The starting design was a 122-residue nanobody set against a DUF4240 domain-containing protein from an unclassified Streptomyces, which it met mainly through CDR2 and CDR3.

Target sequence: MDTDTFWHLVDTARATDAPLHEALSDLLAAGGTEKILAFHDRFDRLDTAIGRWDIWAAAYLIGGGCSDDRFMDFKAGLIALGQAWYKRAAHCPDSLAEHPDIRHALATGIEEAVFYEEMGYVAPALYGRITGDEDGFYPALDHYRAQHGETDGPSHDMGEDFDFDDAQEMHRRLPHLAALYLKGMQQ

Starting nanobody: EVQLVESGGRLVRTGGSLRLSCAASGRTSDTSSMGWFRQAPGKEREVVAAIYPRLRSTWHADFVKGRFTISRDNAKNTVYLQMNSLKPEDTAVYYCAANDGMRLKADEYTYWGQGTQVTVSS

Predicted complex (target, then binder):
Amino acid sequence: MDTDTFWHLVDTARATDAPLHEALSDLLAAGGTEKILAFHDRFDRLDTAIGRWDIWAAAYLIGGGCSDDRFMDFKAGLIALGQAWYKRAAHCPDSLAEHPDIRHALATGIEEAVFYEEMGYVAPALYGRITGDEDGFYPALDHYRAQHGETDGPSHDMGEDFDFDDAQEMHRRLPHLAALYLKGMQQ
Amino acid sequence: EVQLVESGGRLVRTGGSLRLSCAASGRTSDTSSMGWFRQAPGKEREVVAAIYPRLRSTWHADFVKGRFTISRDNAKNTVYLQMNSLKPEDTAVYYCAANDGMRLKADEYTYWGQGTQVTVSS
């Protein structure tokens, strides 16, 4: 699935009153299993492109810590924000300090912004409902990739490693997010 | 609970290539990353490359970027280090390690192999 088609599906789903993952599931169901696989192939490429230390550091600040499993949910959440914010965060994750969802989450204290587990499971869950075999999803995805050419590019560069528990380093790397999330912990 | 066995270290000439292997067994699902470290004589152990399989992400130290590539065979629980354009400075014992944490510091890695010697001659 090309990038423009992917983001058109996301933008269409975002324009509905339903939860994004449900709206995406409904849109994809109309296209059958090949559309589901094509969608997830693009989703995985976008996910891999933001697998960086600075993105994980943003997740660590926003989430008050972040395991690798939680980081998968954060990256899925970045994709769910739509193309404009995905590109902005991918370029400069500190820019998330300006996102309305971040401001809302800080004001209410109820929900973590960005993290979106269900977004990562749209394709495999829908595939399982349509075919009766969710375990068949990843083998089918591998087959899809073999038919459409898998990217064998260089290893994705996670960037420079730094200590997420070092407040000075976090303020240096992510000054606006750190100002929001480390305010009571500046030592 | 996780056992790591390195292989493939040998003597090679400057500019040569070598592939190291690390076979993992035991409860490998308890680890979030696997990596390669090296220790030259009289130096501290340093991280060379790491892989986070769940994240489909890899990391390489600046001193090996463009020359070394970490990869994983998911079916075999085996991690590789492809080493190209080898230099005498790459002479070291290479260790495979596994970690359930996030940081790339040796003191945070829980499981270690016995090491494999790589010697690069002029």

Residues are numbered sequentially along each chain, not by an antibody scheme. Nothing was measured: structures were predicted, and each outcome came from comparing the computed interfaces.

The binder's Tyr52, Leu55, Trp59, Met102 and Leu104 covered a hydrophobic patch that included target Trp53, Trp56, Phe71, Met158 and Phe164. Around it, binder arginines formed salt bridges: Arg54 with target Asp68 and Asp69, Arg56 with target Asp44 and Asp47, and Arg103 with target Asp163. Each step edited the best design so far, called the parent.

Step 1, Y52F, left predicted affinity about level, and the parent was kept. The binder's new phenylalanine still lay against target Trp53 and Met158, though it lost the tyrosine's contact with Trp56. The hydroxyl therefore seemed to contribute little at this position.

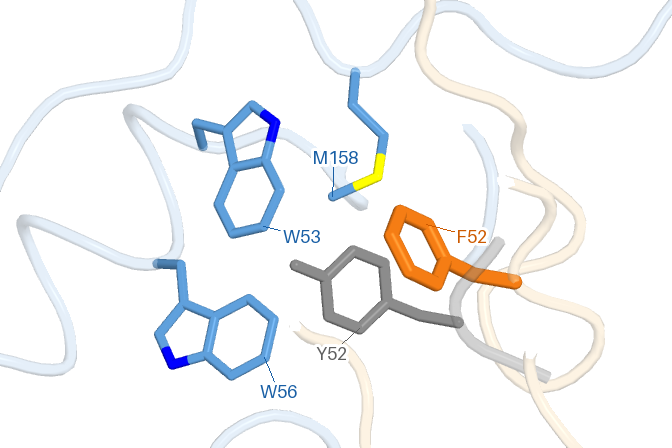
Y52F beside target Trp53, Trp56 and Met158, with the old side chain gray, the new one orange and target residues blue. The close-ups each come from a single predicted structure, whose polar contacts are dashed; only those that persist from model to model count as bonds in the text.

Step 2, R56G, gave a poorer predicted binder and was dropped. Binder Arg56 had paired with target Asp44 and Asp47, whereas the glycine variant could not be placed reliably on the target. Glycine removes the charge and loosens the backbone, and either could have contributed.

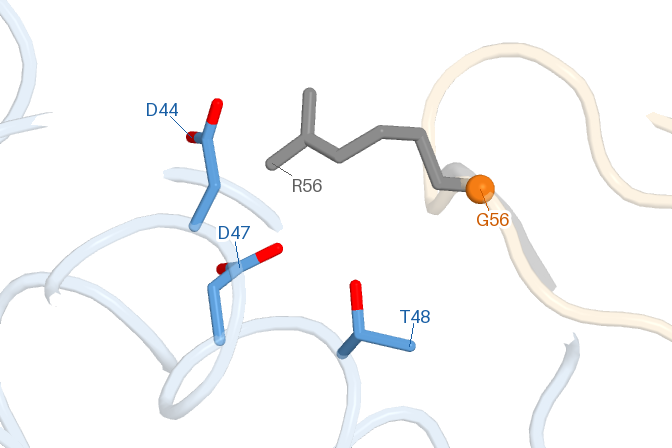
R56G with target Asp44, Asp47 and Thr48.

In step 3, S57L was predicted to stabilize the complex, and the variant became the parent. The binder's serine had touched only target Met158, while leucine reached Gly51 as well. Nearby, binder Leu55 gained contact with target Met72, and binder Thr58 lost its backbone hydrogen bond to target Met158. The larger nonpolar side chain probably covered the edge of the patch well enough to outweigh that loss.

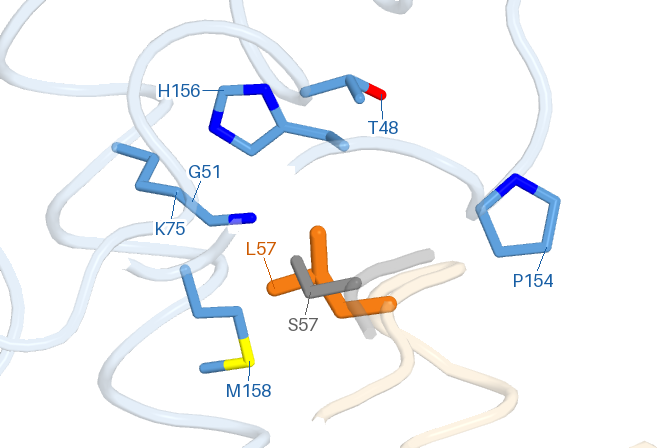
S57L among target residues including Thr48, Gly51 and Met158.

Step 4 combined S32A, T58W and W59N and scored far below the parent. There, binder Ser32 had grazed target Asp68, binder Thr58 had hydrogen-bonded to the backbone of target Pro154, and binder Trp59 had rested on target Met158. The variant had no dependable binding arrangement. Losing the ring at 59 or crowding position 58 could explain this, but the edits were not separated.

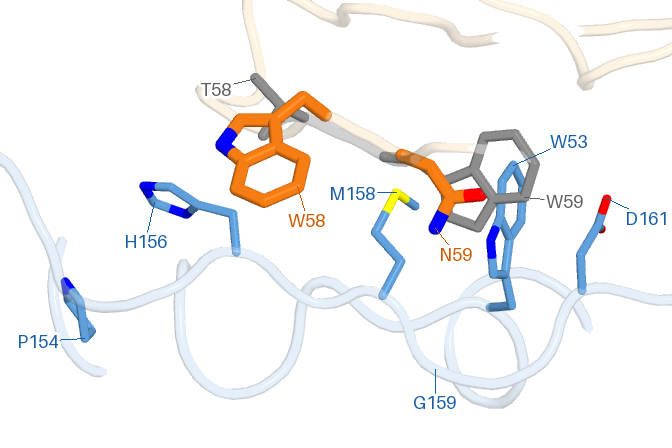
W59N and T58W near target Trp53, Pro154 and Met158.

With R54E, step 5, predicted affinity was lower. Binder Arg54 had formed a salt bridge with target Asp69, but the glutamate only brushed target Asp68 and Met72. Reversing the charge beside neighbouring aspartates likely replaced attraction with repulsion.

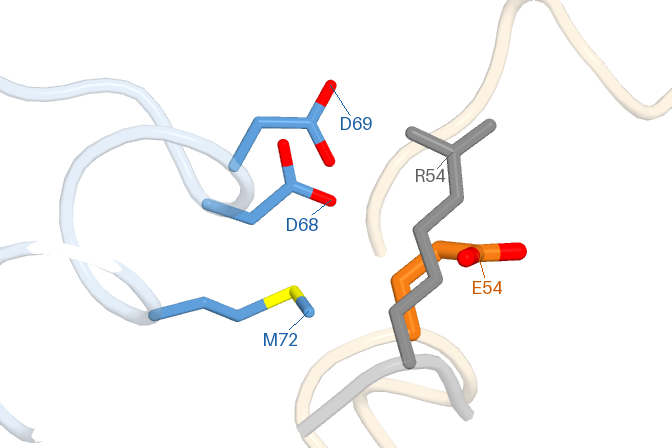
R54E with target Asp68, Asp69 and Met72.

Step 6, L104Y, scored about the same as the parent and was not carried forward. Binder Leu104 had sat against target Trp53 and Asp161, while the tyrosine kept no consistent contact. The contacts did not explain why this loss cost so little.

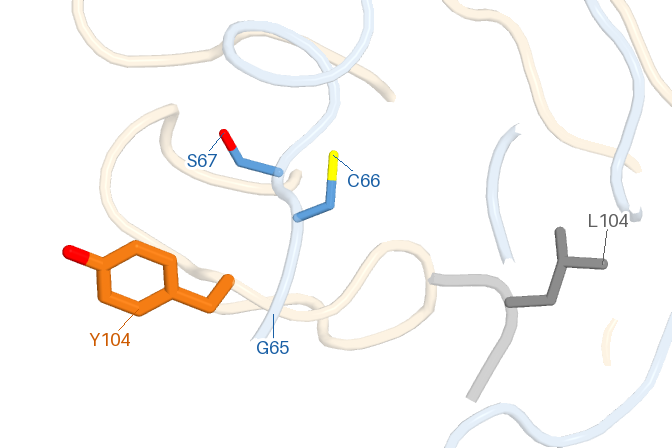
L104Y with target Gly65, Cys66 and Ser67, the old binder overlaid on the new pose.

Y52M, in step 7, made a far poorer predicted binder. The binder's tyrosine had nestled among target Trp53, Trp56 and Met158, and with methionine the nanobody found no well-defined position. Since phenylalanine had been tolerated, the site appeared to favor a flat, rigid ring over a flexible hydrophobic chain.

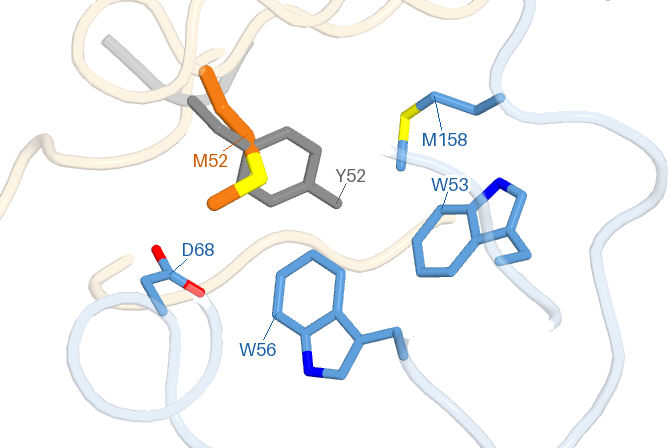
Y52M with target Trp53, Trp56, Asp68 and Met158.

Step 8 brought S32E, R56S and K105R together, and predicted affinity was much lower. Binder Ser32 had lightly touched target Asp68, and binder Arg56 had bridged to target Asp44 while lying near target Arg145. Binder Lys105 had no regular partner. The variant's placement was uncertain, but adding an acid and removing an arginine both plausibly worked against this acidic surface.

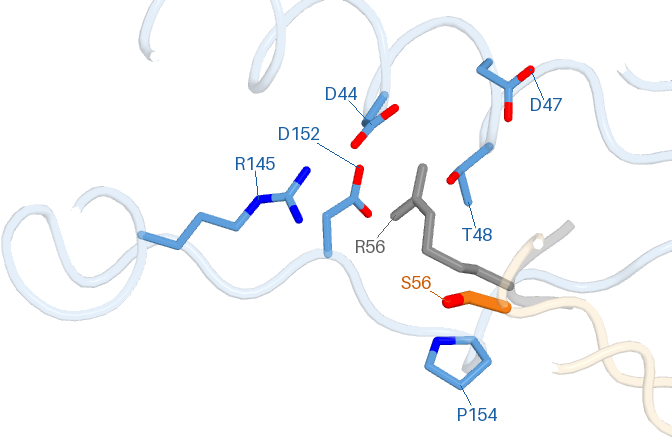
R56S overlaid on the parent's pose, near target Asp44, Asp47 and Arg145.

Step 9, M102Y, scored above the parent and replaced it. Binder Met102 had contacted only target Trp56 in that parent, whereas the tyrosine met Trp53, Trp56, Tyr60 and Phe164. A broad ring likely filled this aromatic corner of the target more completely than the slim methionine had.

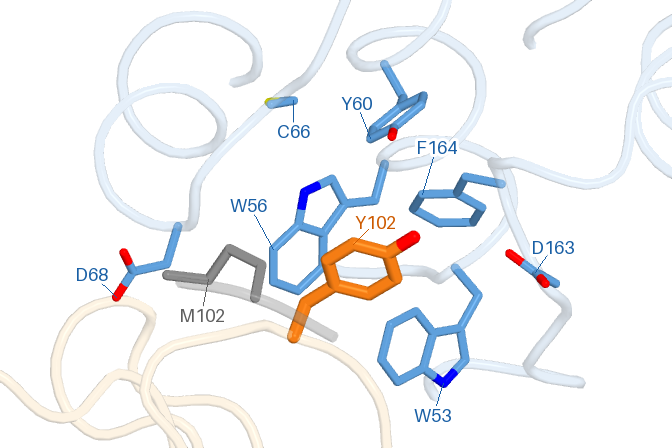
M102Y among target residues including Trp53, Trp56, Tyr60 and Phe164.

In step 10, Y52T, R103A and L104T were predicted to destabilize the complex severely. The edits removed the binder's ring beside target Trp53, Trp56 and Met158, its arginine paired with target Asp163 and Asp165, and its leucine on target Trp53 and Asp161. No trustworthy complex emerged. With packing and charge stripped out together, no single edit could be blamed.

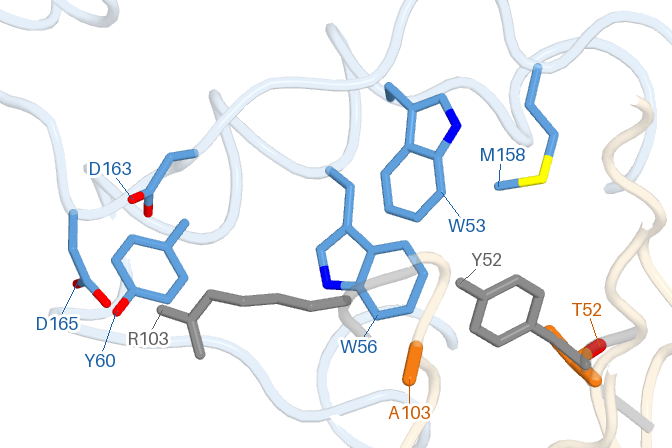
Y52T and R103A overlaid on the parent's pose, near target Trp53, Trp56, Asp163 and Asp165.

Step 11, made up of Y52P, L57I and T58S, scored far below the parent. Binder Tyr52 had lain against the target's tryptophans and binder Leu57 against target Gly51 and Met158, while binder Thr58 had only skimmed the surface. The variant's position was unresolved. Proline was a reasonable suspect, since it removes the aromatic ring and constrains the backbone, but it was not tested alone.

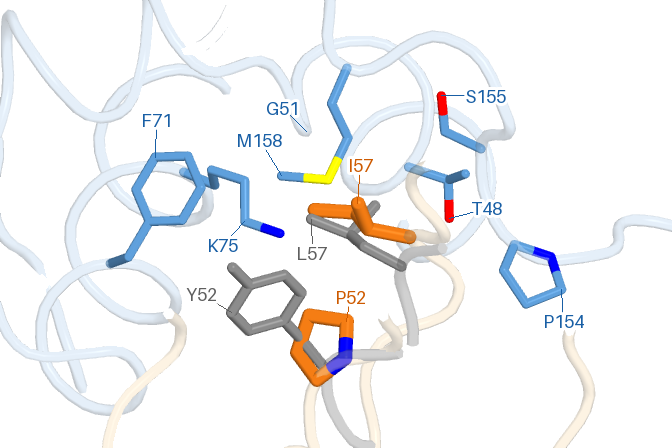
L57I and Y52P overlaid on the parent's pose, near target Gly51, Phe71 and Met158.

L55N, R56Y and L104N, in step 12, produced a much poorer predicted binder. Binder Leu55 had fitted against target Trp56, Asp68, Phe71 and Met72, binder Leu104 against target Trp53 and Asp161, and binder Arg56 had paired with target Asp44. The variant did not dock convincingly. Polar amides were probably poor substitutes for leucines on a largely nonpolar surface, and the lost salt bridge may have added to the cost.

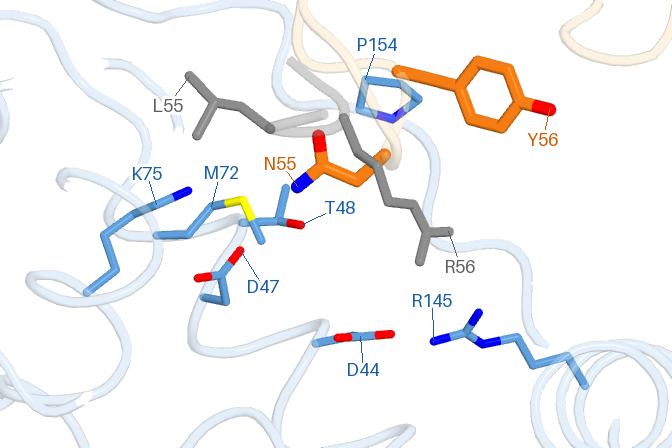
L55N and R56Y overlaid on the parent's pose, near target Asp44, Met72 and Lys75.

Step 13 was Y102F, and predicted affinity was far lower. Binder Tyr102 had been surrounded by target Trp53, Trp56, Tyr60 and Phe164, yet deleting just its hydroxyl left no reliable pose. Those packing contacts did not explain so large a drop. The hydroxyl may have helped seat the ring, although methionine had served here without one.

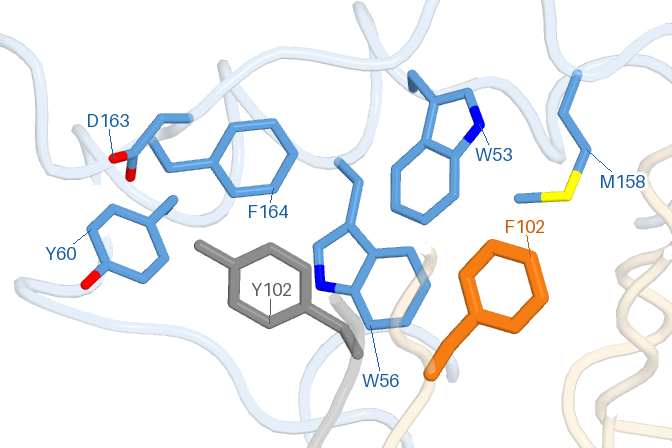
Y102F overlaid on the parent's pose, near target Trp56, Tyr60, Asp163 and Phe164.

Step 14 joined Y52L, R56H and L104I and scored below the parent. Binder Leu52 kept target Trp56 and Met158 but missed Trp53. Binder His56 barely reached target Thr48, and the salt bridge to target Asp44 was gone. Binder Ile104 preserved the leucine's contacts, while binder Leu55 lost target Phe71. This pattern pointed toward positions 52 and 56 without isolating either.

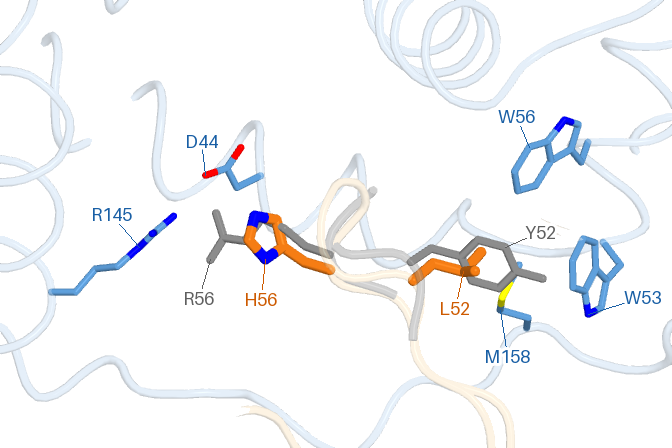
Y52L and R56H with target Asp44, Trp53, Trp56, Arg145 and Met158.

In step 15, L104Q was predicted to destabilize the complex. The glutamine did not maintain the leucine's contacts with target Trp53 and Asp161. Elsewhere, target Asp68 lost its bonds to binder Ser32 and Arg54 and gained a hydrogen bond from binder Ser33. Because tyrosine had also lost the leucine's contacts without penalty, glutamine's greater polarity or these wider shifts may have mattered more than the lost packing alone.

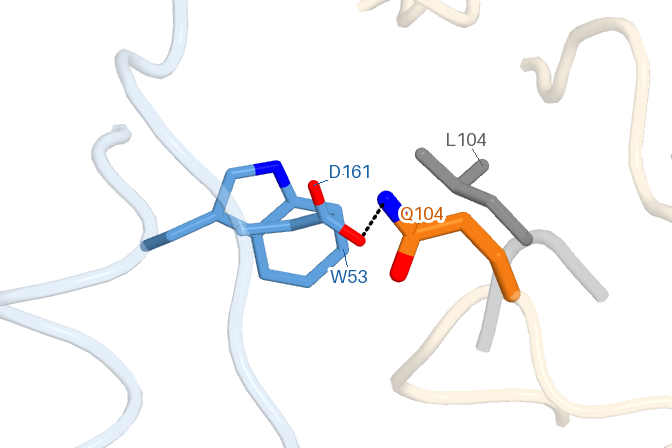
L104Q with target Trp53 and Asp161.

Step 16 combined S33V, Y52F and K105R, giving a better predicted binder that became the parent. Binder Phe52 kept the tyrosine's contacts with target Trp53, Trp56 and Met158, and binder positions 33 and 105 had no persistent target contact before or after. Binder Tyr102 gained a hydrogen bond to target Asp163, as binder Ser32 lost its own to target Asp68. Y52F alone had been neutral in the starting design, so the benefit may have involved indirect changes in loop shape.

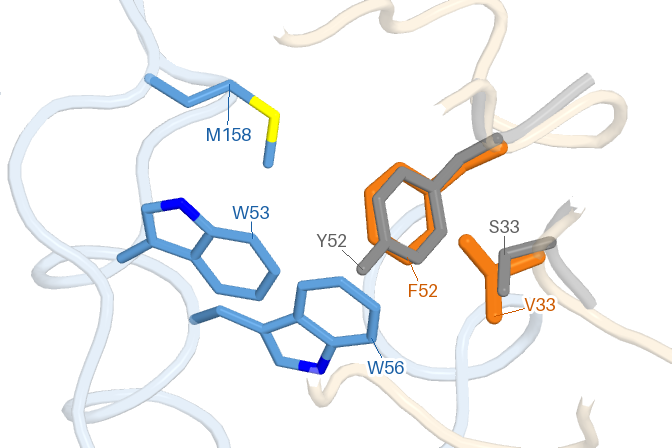
Y52F and S33V with target Trp53, Trp56 and Met158.

With R56H, T58N and R103H, step 17, predicted affinity was much lower. Neither histidine held a target contact, so the binder lost its salt bridges to target Asp44, Asp163 and Asp165. Binder Asn58 only grazed target His156 and Met158, as threonine had. Binder Tyr102 also lost contact with target Trp53 and its hydrogen bond to target Asp163. Histidine, shorter than arginine and mostly uncharged, probably could not stand in for it beside these acids.

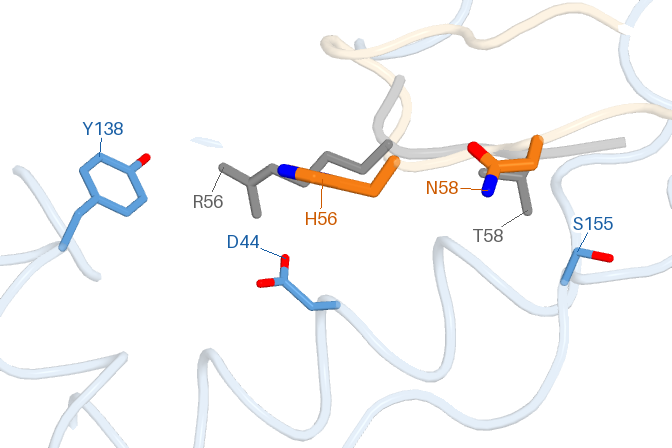
T58N and R56H with target Asp44, Tyr138 and Ser155.

Step 18 made T31V, R54H and Y109F, scored above the parent and was carried forward. Binder His54 packed against and hydrogen-bonded to target Asp68, replacing the arginine's salt bridges with Asp68 and Asp69. Binder positions 31 and 109 had no steady partners in either design. Binder Trp59 gained contact with target Trp53. Binder Tyr102 exchanged its packing on that tryptophan for a backbone hydrogen bond and lost its bond to target Asp163, while binder Arg103 moved a salt bridge from target Asp163 to Asp161. The gain could not be assigned to any one edit.

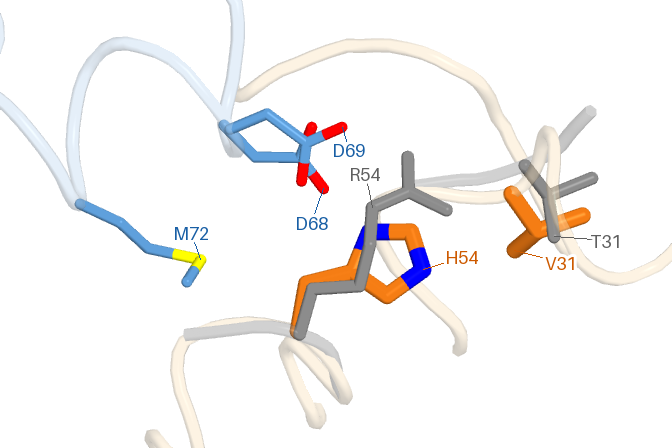
R54H and T31V with target Asp68, Asp69 and Met72.

The design from step 18 was the best overall, a far better predicted binder than the start, with a confidently modelled interface. It carried T31V, S33V, Y52F, R54H, S57L, M102Y, K105R and Y109F.

Final nanobody: EVQLVESGGRLVRTGGSLRLSCAASGRTSDVSVMGWFRQAPGKEREVVAAIFPHLRLTWHADFVKGRFTISRDNAKNTVYLQMNSLKPEDTAVYYCAANDGYRLRADEFTYWGQGTQVTVSS

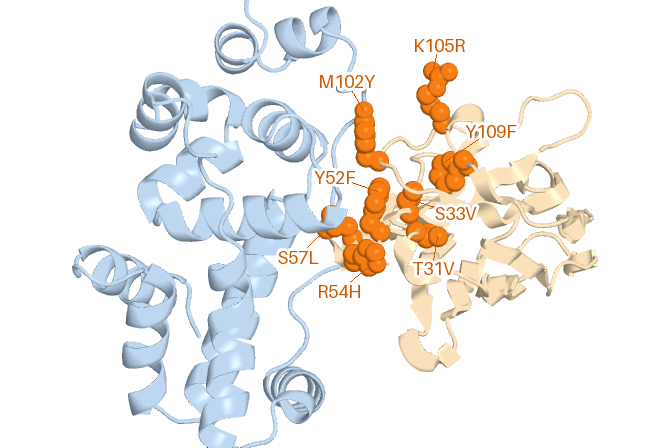
The whole final complex, with the target pale blue, the binder pale orange and side chains that differ from the start as orange spheres.

Taken together, the predictions favored a binder that covered target Trp53, Trp56 and Met158 with rings and leucines. On the binder, this meant phenylalanine or tyrosine at 52, leucine at 57, and tyrosine at 102, reaching to target Phe164. Binder Leu55 and Trp59 completed that core, though they were only ever replaced alongside other edits. Position 104 accepted leucine or tyrosine but fared worse with glutamine.

At the acidic rim, the predictions favored positive or hydrogen-bonding side chains. Binder Arg103 faced the target's aspartate-rich loop around Asp161, and binder position 54 worked with arginine or, in combination with other edits, histidine beside target Asp68. Every variant replacing binder Arg56 scored lower, although the final contacts did not show why, since it ended near target Arg145 without a salt bridge. The changes to avoid, by these predictions, were an acid facing target Asp68 and Asp69, a non-aromatic residue at binder 52, phenylalanine at 102, and combinations that removed the binder's Arg56 or Arg103 or put small polar side chains into its hydrophobic core.